The target was a DUF6398 domain-containing protein from Bacteroidota.

Target sequence: MDTKQIKRKKEEELIELVSNFCQEKLNEEYKQLCIELVQKLGRKRNVPFLTGKMEIWAASVIYTIGNLNFLFDKSFEPYIPSSDIHNYFGTKSSTVGAKSKLIRDMLKLDRIFNNEFATGHMVDSNPLNQFVMIDDMIMPIESLPEEYQQMVREARARGEDISFRTNG

Starting minibinder sequence: SFYEILKSMTKSQLEFLLELFEEQYEKIEKEFKKSGGNDKELKRKLKVTKYFIEEVKEVLKEQ

In silico complex, binder last:
Amino acid sequence: MDTKQIKRKKEEELIELVSNFCQEKLNEEYKQLCIELVQKLGRKRNVPFLTGKMEIWAASVIYTIGNLNFLFDKSFEPYIPSSDIHNYFGTKSSTVGAKSKLIRDMLKLDRIFNNEFATGHMVDSNPLNQFVMIDDMIMPIESLPEEYQQMVREARARGEDISFRTNG
Amino acid sequence: SFYEILKSMTKSQLEFLLELFEEQYEKIEKEFKKSGGNDKELKRKLKVTKYFIEEVKEVLKEQ
């Protein structure tokens, strides 16, 4: 089996693992977001899931999408405890947390800048979407000139990186 | 308005946002001290960040 075939097989295995969990414990929207994250990781020049246990990768993908969308916060819907992920895959929370941080760093994902992997509810109604990074500061979008406010909203709707410099 | 945005947030969201602003303040404060307390832009950033922190704390008290 050549390198492309190995990657394809592992990607399909990961997709199946995250899909089964989301169908059982979550919903179709979370399933699609997890699949998209696996596919984005598979498009990296150095594909990270070619090594390590697929269960740890699957748990870490689901944990990443959940973290980005406040899945583990009882104030939001849907809600599950993070232990549901760890129990399902037989993983330790510390291991999954570390790999989730690796994923977020590699893809530059953050709750405030989460447009690409946001649930529909988060896109429409998450008050944290009212904040942006400007000159290395987190700022309310309403504090910006109107032109920049519109640019930020449009970039987020497209899932783009929205860190801005005011002197540019 | 910023206050209205904060009022629409849950307690957990407000606590998370407060943590983010406090981390921002600490980072900028460290840079400001390295500058000898003379960097006007860093001083402005501290004042703005402190305003945000105070507003979040005020809304949290209302929760």

All structures were modeled, and every effect on binding is a computed estimate that has not been tested experimentally.

The first variant carried Ile5→Thr/Gln13→Phe/Leu17→Ala, and predicted binding held level with the starting design. The changes lay in the binder's first helix (position 5) and second helix (13 and 17). Neither design could be placed on the target with confidence, so no contacts could be assigned, and the start remained the running best.

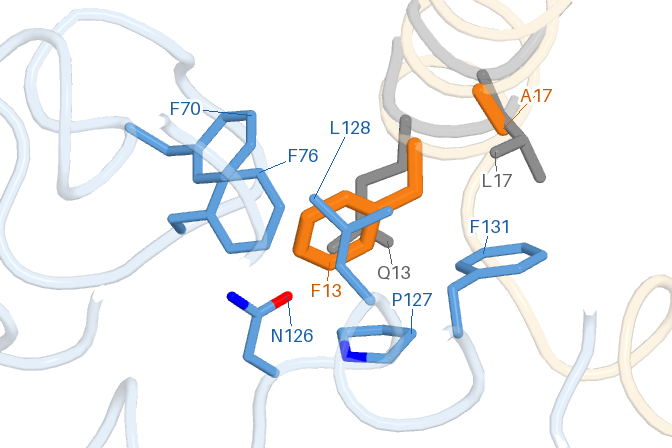
Gln13→Phe and Leu17→Ala near target Phe70, Phe76, Leu128 and Phe131, with old side chains in gray, new ones in orange and target residues in blue. Dashes in these pictures mark polar contacts in a single prediction; the description keeps to bonds found in a majority of the models.

Leu17→Val/Gln24→Leu/Phe52→Trp was compared with the running best, and the computed outcome was negative for binding. It put a β-branched residue and a new hydrophobic side chain on the second helix and a larger ring on the third. The binding mode stayed uncertain, leaving the decline unexplained, and the changes were discarded.

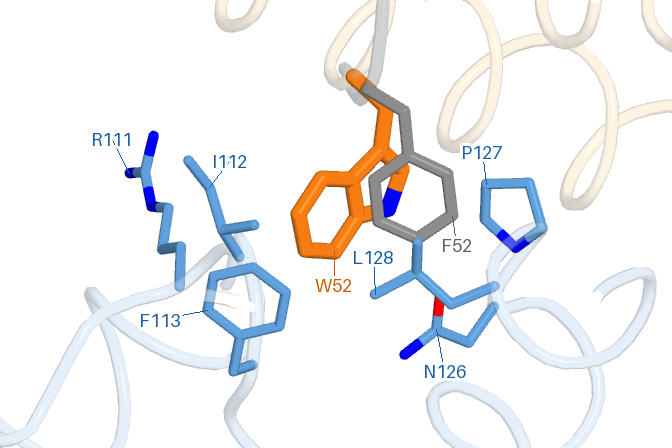
Phe52→Trp near target Arg111, Ile112, Phe113 and Leu128, with the old binder superimposed on the new pose.

Phe2→Trp/Ile5→Leu/Phe16→Gly likely made the binder neither tighter nor looser than the running best. The first helix stayed hydrophobic at both changed positions, while the second lost an aromatic side chain entirely. No reliable pose emerged, and the variant was not retained.

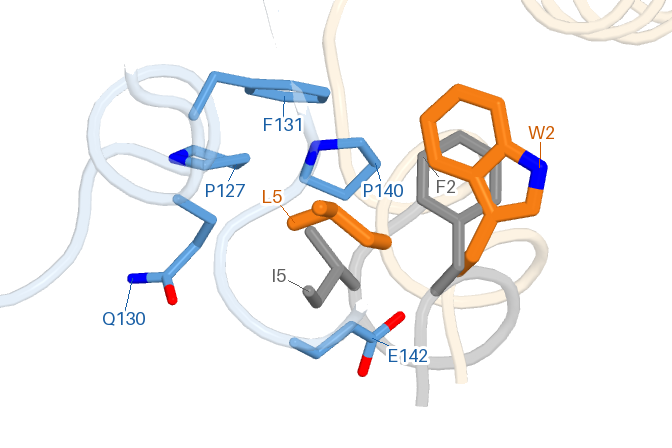
Phe2→Trp and Ile5→Leu beside target Gln130, Phe131, Pro140 and Glu142.

The Gln24→Glu variant brought no predicted gain or loss and was set aside. It added a negative charge to the second helix with little change in shape. Without a settled position on the target, the result said little about whether that charge suited the interface.

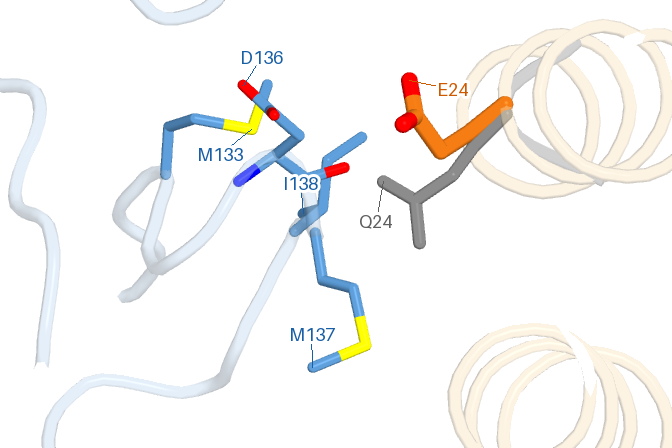
Gln24→Glu near target Met133, Asp136, Met137 and Ile138, with the old binder superimposed on the new pose.

Ile28→Met/Lys45→Tyr/Phe52→Leu was predicted to bind more loosely than the running best. The second helix gained a more flexible hydrophobic residue, and the third lost a positive charge and exchanged a ring for an aliphatic side chain. Placement was again unreliable, so no contact could be blamed, and the variant was dropped.

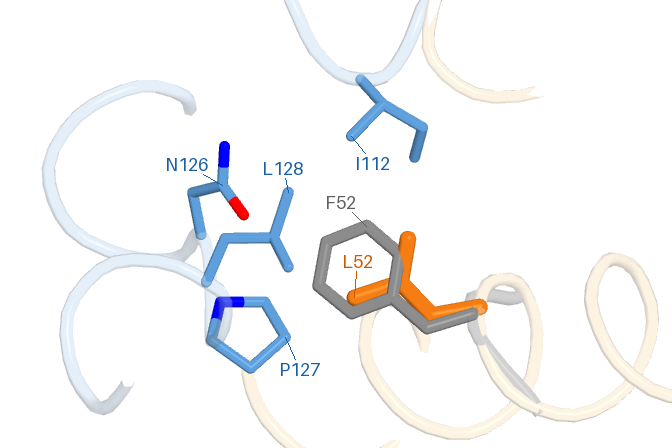
Phe52→Leu near target Ile112, Asn126, Pro127 and Leu128, with the old binder superimposed on the new pose.

For Phe16→Thr, the likely result was no change in binding. A small hydroxyl-bearing side chain replaced the ring on the second helix, but the binder still found no well-defined site. The starting design stayed in place.

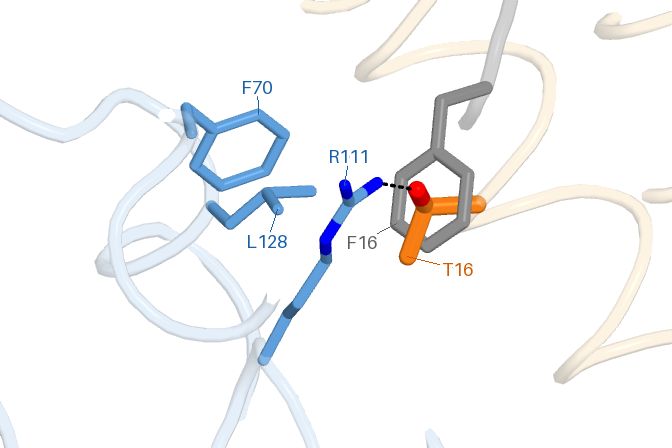
Phe16→Thr beside target Phe70, Arg111 and Leu128.

With Leu20→Phe, predicted binding worsened. The change kept this second-helix position hydrophobic while making it bulkier and more rigid. The modeled complex was too uncertain to show why that was unfavorable, and leucine was kept.

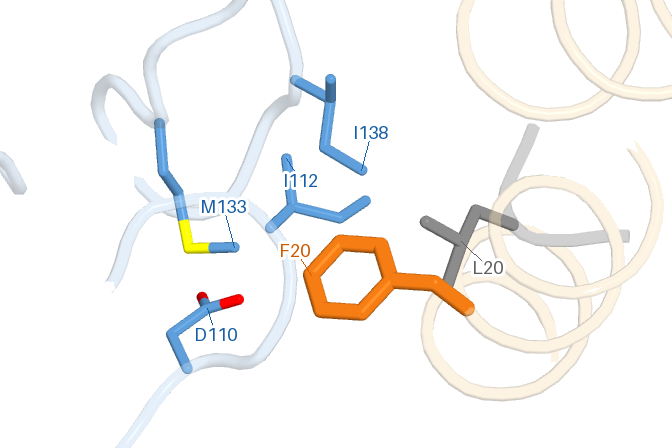
Leu20→Phe beside target Asp110, Ile112, Met133 and Ile138.

Leu17→Met/Gln24→Phe/Ile28→Asn was set against the running best, and computed binding was flat. These changes rearranged the polar and hydrophobic groups along one face of the second helix without producing a trustworthy pose. None was carried forward.

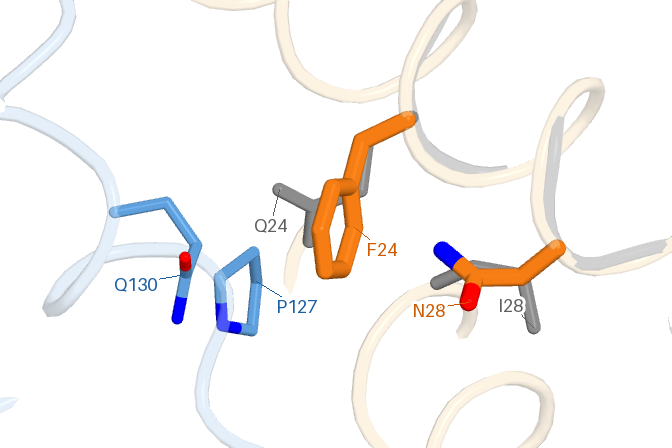
Gln24→Phe and Ile28→Asn near target Pro127 and Gln130, with the old binder superimposed on the new pose.

Glu15→Asp/Leu20→Lys/Glu54→Asp likely made the binder much tighter, and the variant became the running best. The binder now adopted a confident pose, in which Lys20 on the second helix formed a salt bridge with target Asp110. Asp15, on the same helix, and Asp54, on the third, made no consistent contact with the target.

Lys20 was the most plausible source of the gain, since it offered the target's carboxylate a partner that neither leucine nor phenylalanine could provide. The changes were made together, however, so an indirect contribution from the aspartates could not be excluded.

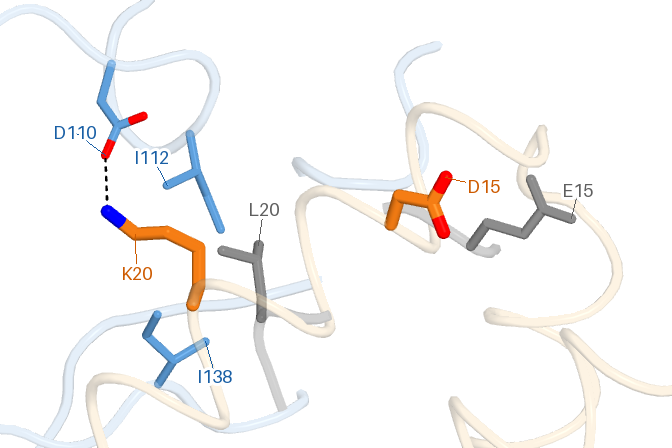
Leu20→Lys and Glu15→Asp, shown with target Asp110, Ile112 and Ile138.

The Phe16→Thr variant, made on this new background, was predicted to bind better and was adopted. Phe16 had rested against target Asp110, Arg111, Ile112 and Leu128. Thr16 retained contact with Arg111 and Leu128 and added a hydrogen bond to Arg111, while the binder's Lys20 gained packing against target Ile112.

A small polar residue appeared to suit this charged loop of the target, and removing the ring may have made room for the lysine. The same change had been neutral earlier, which suggested that its value depended on the binder already having a defined pose.

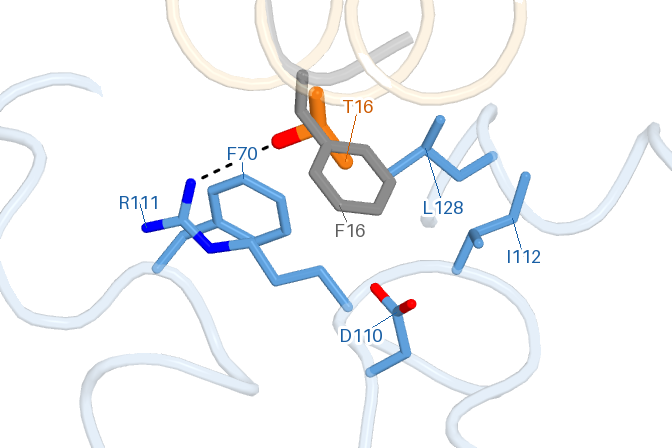
Phe16→Thr beside target Phe70, Asp110, Arg111, Ile112 and Leu128.

Phe2→Gln/Leu17→Ala/Lys45→Arg was predicted to be far looser than the running best and was rejected. Beforehand, Phe2 had packed against target Phe131 and Pro140, with a backbone hydrogen bond to Glu142, and Leu17 had covered target Leu128 and Phe131. Lys45, on the third helix, had lain against target Met137 and hydrogen-bonded to the backbone of Asp135.

The variant could no longer be placed reliably. Stripping hydrophobic cover from target Phe131 at both positions was a reasonable explanation, although the effect of the arginine was not separated from it.

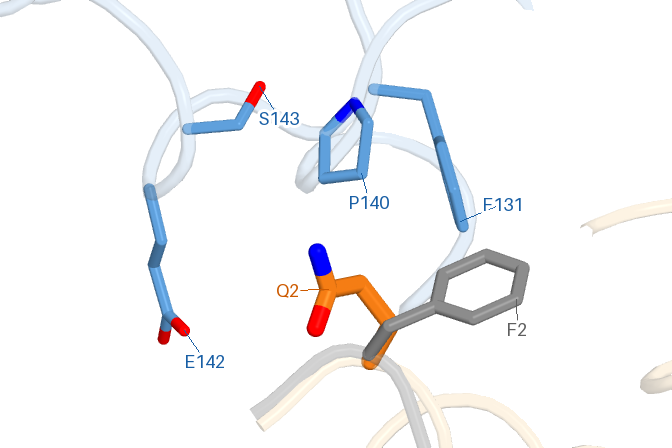
Phe2→Gln beside target Phe131, Pro140, Glu142 and Ser143.

For Met9→Phe, the likely result was much worse binding, and methionine was retained. In the loop between the binder's first and second helices, both side chains touched target Pro127, Leu128 and Phe131. The losses arose elsewhere: the binder's Ile5 left target Gln130 and Phe131, and its Lys45 lost the hydrogen bond to the target Asp135 backbone. The rigid ring may have shifted the binder at a spot where flexible methionine could adapt.

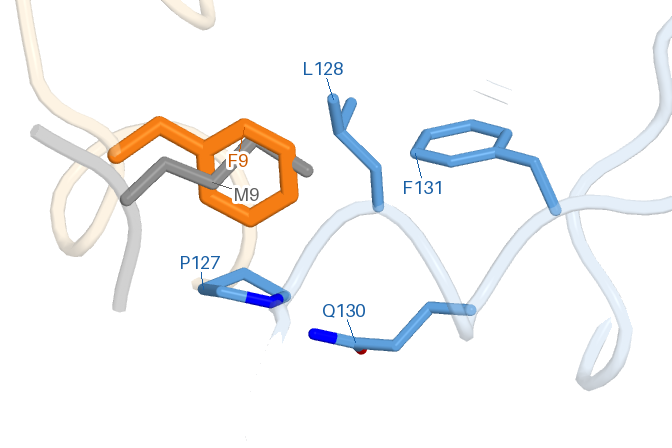
Met9→Phe beside target Pro127, Leu128, Gln130 and Phe131.

With Ser1→Lys/Ser8→Phe/Leu17→Ile, predicted binding worsened sharply, and the variant was discarded. At the binder's N-terminus, a backbone hydrogen bond to target Glu142 gave way to simple packing. Phe8, on the first helix, only grazed target Pro127, as serine had. Ile17 kept target Phe131 but traded Leu128 for Ile112, while the binder's Gln13 picked up target Leu128 and its Thr16 picked up Ile112.

A largely unburied ring or a poorer fit of the β-branched isoleucine could have been costly, but the contacts did not clearly account for so large a decline.

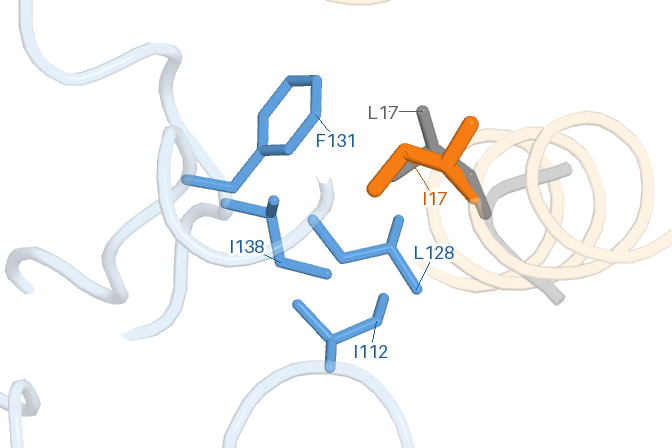
Leu17→Ile beside target Ile112, Leu128, Phe131 and Ile138.

Ile28→Thr/Lys45→His/Val48→Leu was compared with the running best, and the computed outcome was strongly negative for binding. Thr28 lost the marginal contact that isoleucine had made with target Met137. His45 still touched Met137 but lacked the hydrogen bond to the target Asp135 backbone, perhaps because histidine is shorter than lysine. Leu48, on the third helix, reached only Met139 of the target, whereas valine had also reached Met137. The binder's hold on this strand and its adjoining loop thus appeared weaker, and the changes were dropped.

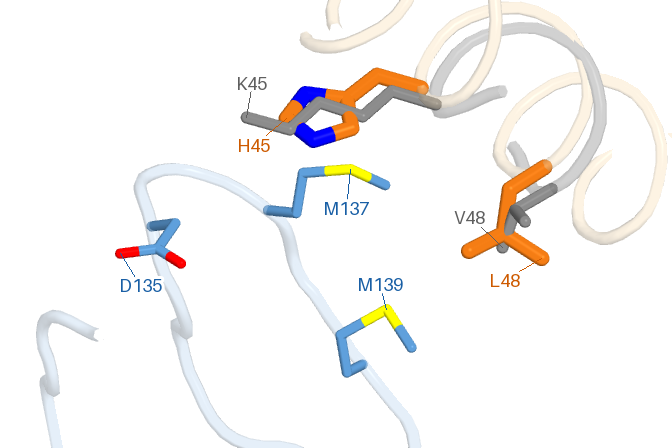
Val48→Leu and Lys45→His beside target Asp135, Met137 and Met139.

Thr16→Tyr likely made the binder far looser than the running best, so threonine stayed. Tyr16 packed against target Asp110, Arg111 and Ile112 and hydrogen-bonded to Asp110 and the Arg111 backbone. It gave up threonine's own hydrogen bond to Arg111 and its contact with Leu128, and the binder's Ser12 came away from target Phe70. Together with the result for phenylalanine, this suggested that a ring was too bulky here, even one that made hydrogen bonds.

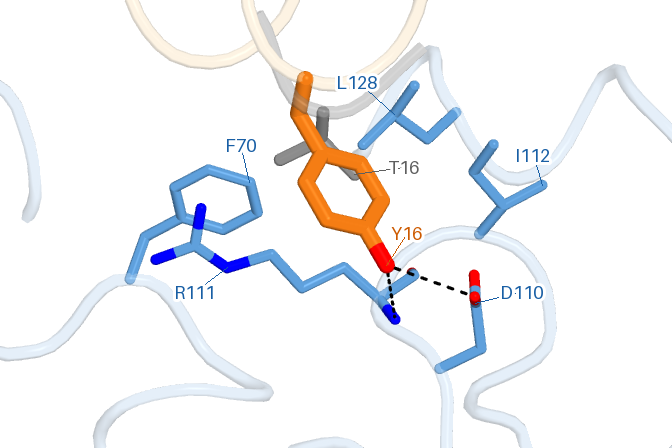
Thr16→Tyr beside target Phe70, Asp110, Arg111, Ile112 and Leu128.

The Ile5→Met/Gln13→Val/Phe52→Gln variant was predicted to bind better and became the running best. Met5 kept target Gln130 and Phe131 and reached Pro140 in place of Glu142. Val13 gave up glutamine's hydrogen bond to target Asn126, kept Phe70, Phe76 and Pro127, and added Leu128, a nonpolar setting well suited to valine. Gln52 exchanged packing on target Met139 and Pro140 for a hydrogen bond to the backbone of Ile138, as an amide can do at an exposed strand edge.

The predicted gain came despite the loss of backbone hydrogen bonds from binder Ser1 and Phe2 to target Glu142, and of contact between binder Met9 and target Leu128. No single change could be credited.

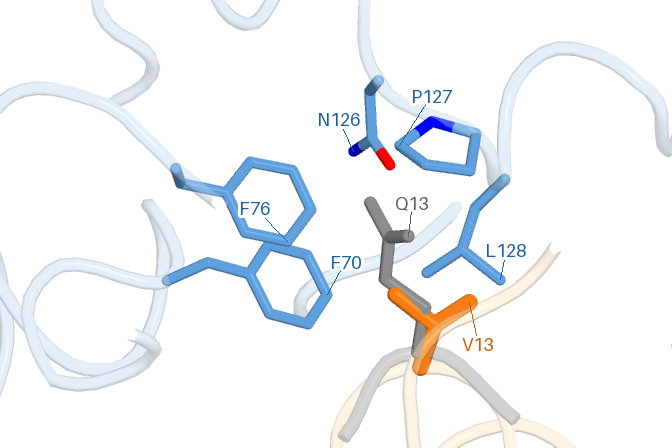
Gln13→Val beside target Phe70, Phe76, Asn126, Pro127 and Leu128.

Thr16→Met/Phe21→Leu/Lys45→His was predicted to be much looser than the running best and was not kept. Met16 packed on target Phe70, Arg111 and Leu128 but lacked the hydrogen bond to Arg111. Leu21, on the second helix, touched target Ile138 as phenylalanine had, and His45 again kept target Met137 while missing the Asp135 backbone.

Elsewhere, the binder's Ser12 lost target Phe70, and its Gln24 lost both target Met137 and a hydrogen bond to the Ile138 backbone. New contacts from binder Thr10 to target Asp73 and binder Leu17 to target Ile138, along with a salt bridge from binder Glu19 to target Arg104, apparently did not compensate.

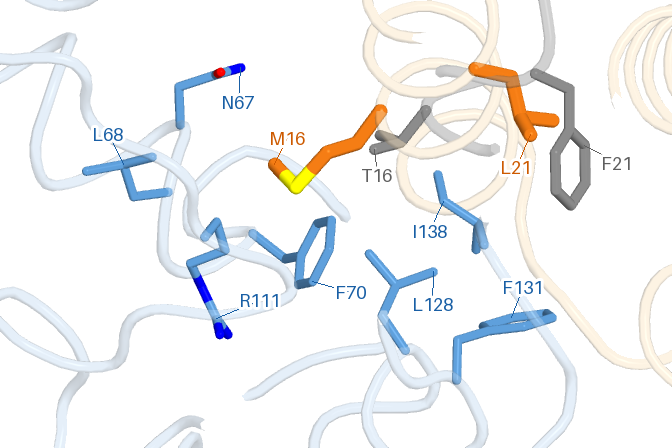
Thr16→Met and Phe21→Leu, shown with target Phe70, Arg111, Leu128, Phe131 and Ile138.

For Val48→Leu, the likely result was no change in binding, and valine was left in place. Both side chains packed against target Met137 and Met139, whose flexibility may have accommodated the extra carbon. This suggested that the earlier decline with Ile28→Thr/Lys45→His/Val48→Leu owed more to the other changes, although the background had since altered.

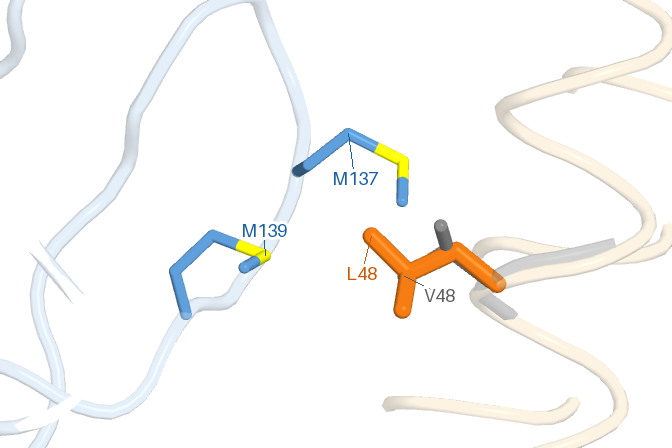
Val48→Leu beside target Met137 and Met139.

With Phe21→Ile, predicted binding worsened, and phenylalanine was retained. Ile21 still touched target Ile138, and the binder gained contacts from Thr10 to target Asp73 and from Thr16 to target Phe70 and Leu128. However, binder Ser12 lost target Phe70, and binder Gln24 lost target Met137 and its hydrogen bond to the Ile138 backbone. The same losses had appeared in the variant containing Leu21, suggesting that the aromatic ring helped position the second helix against the target.

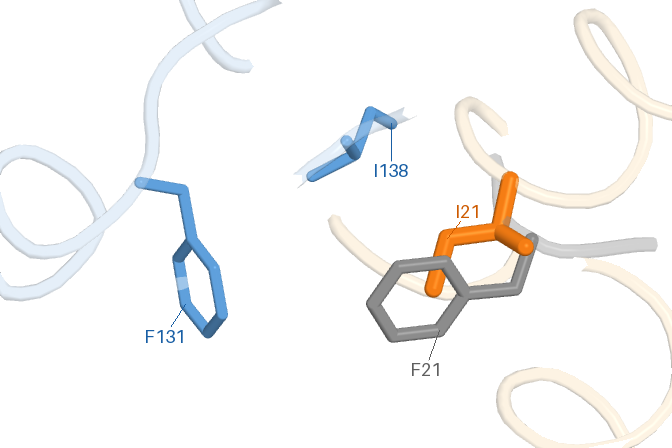
Phe21→Ile beside target Phe131 and Ile138.

The best design overall combined Glu15→Asp/Leu20→Lys/Glu54→Asp, Phe16→Thr and Ile5→Met/Gln13→Val/Phe52→Gln. It had a confidently modeled interface and was predicted to bind far better than the start.

Final sequence: SFYEMLKSMTKSVLDTLLEKFEEQYEKIEKEFKKSGGNDKELKRKLKVTKYQIDEVKEVLKEQ

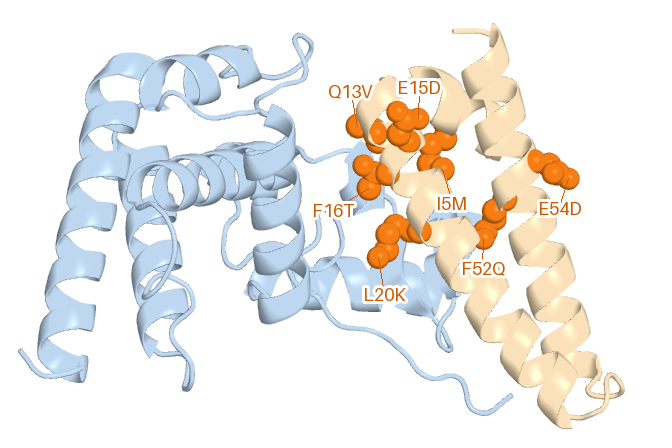
The whole final complex, with the target in pale blue, the binder in pale orange and the side chains that differ from the start as orange spheres.

The predictions favored a binder that combined hydrophobic packing with a few well-placed polar side chains. Binder Phe2, Met5, Met9 and Leu17 gathered around target Phe131, while Val13 sat against target Phe70, Phe76, Pro127 and Leu128. These positions appeared to suit nonpolar residues of the right shape, with flexible methionine preferred to phenylalanine at position 9.

At the target loop spanning Asp110 to Ile112, the models favored a long, positively charged side chain at binder position 20 to pair with Asp110, and a small hydrogen-bonding one at position 16 to meet Arg111. Binder Thr10 and Ser12 also hydrogen-bonded to target Asp73, though neither was varied.

Along the target segment from Asp135 to Met139, the favored arrangement placed an aromatic ring at binder position 21 against Ile138, and valine or leucine at position 48 against the methionines. Binder Gln24 and Gln52 hydrogen-bonded to the backbone of target Ile138, and binder Lys45 to that of target Asp135.

The predictions argued most directly against rings at binder positions 9 and 16 and against isoleucine at 21. Less certainly, because these changes came in groups, they disfavored removing hydrophobic bulk at 2 and 17 or replacing Lys45. Added contacts did not in themselves improve predicted binding, and several unfavorable changes kept their own contacts while disturbing those of other residues.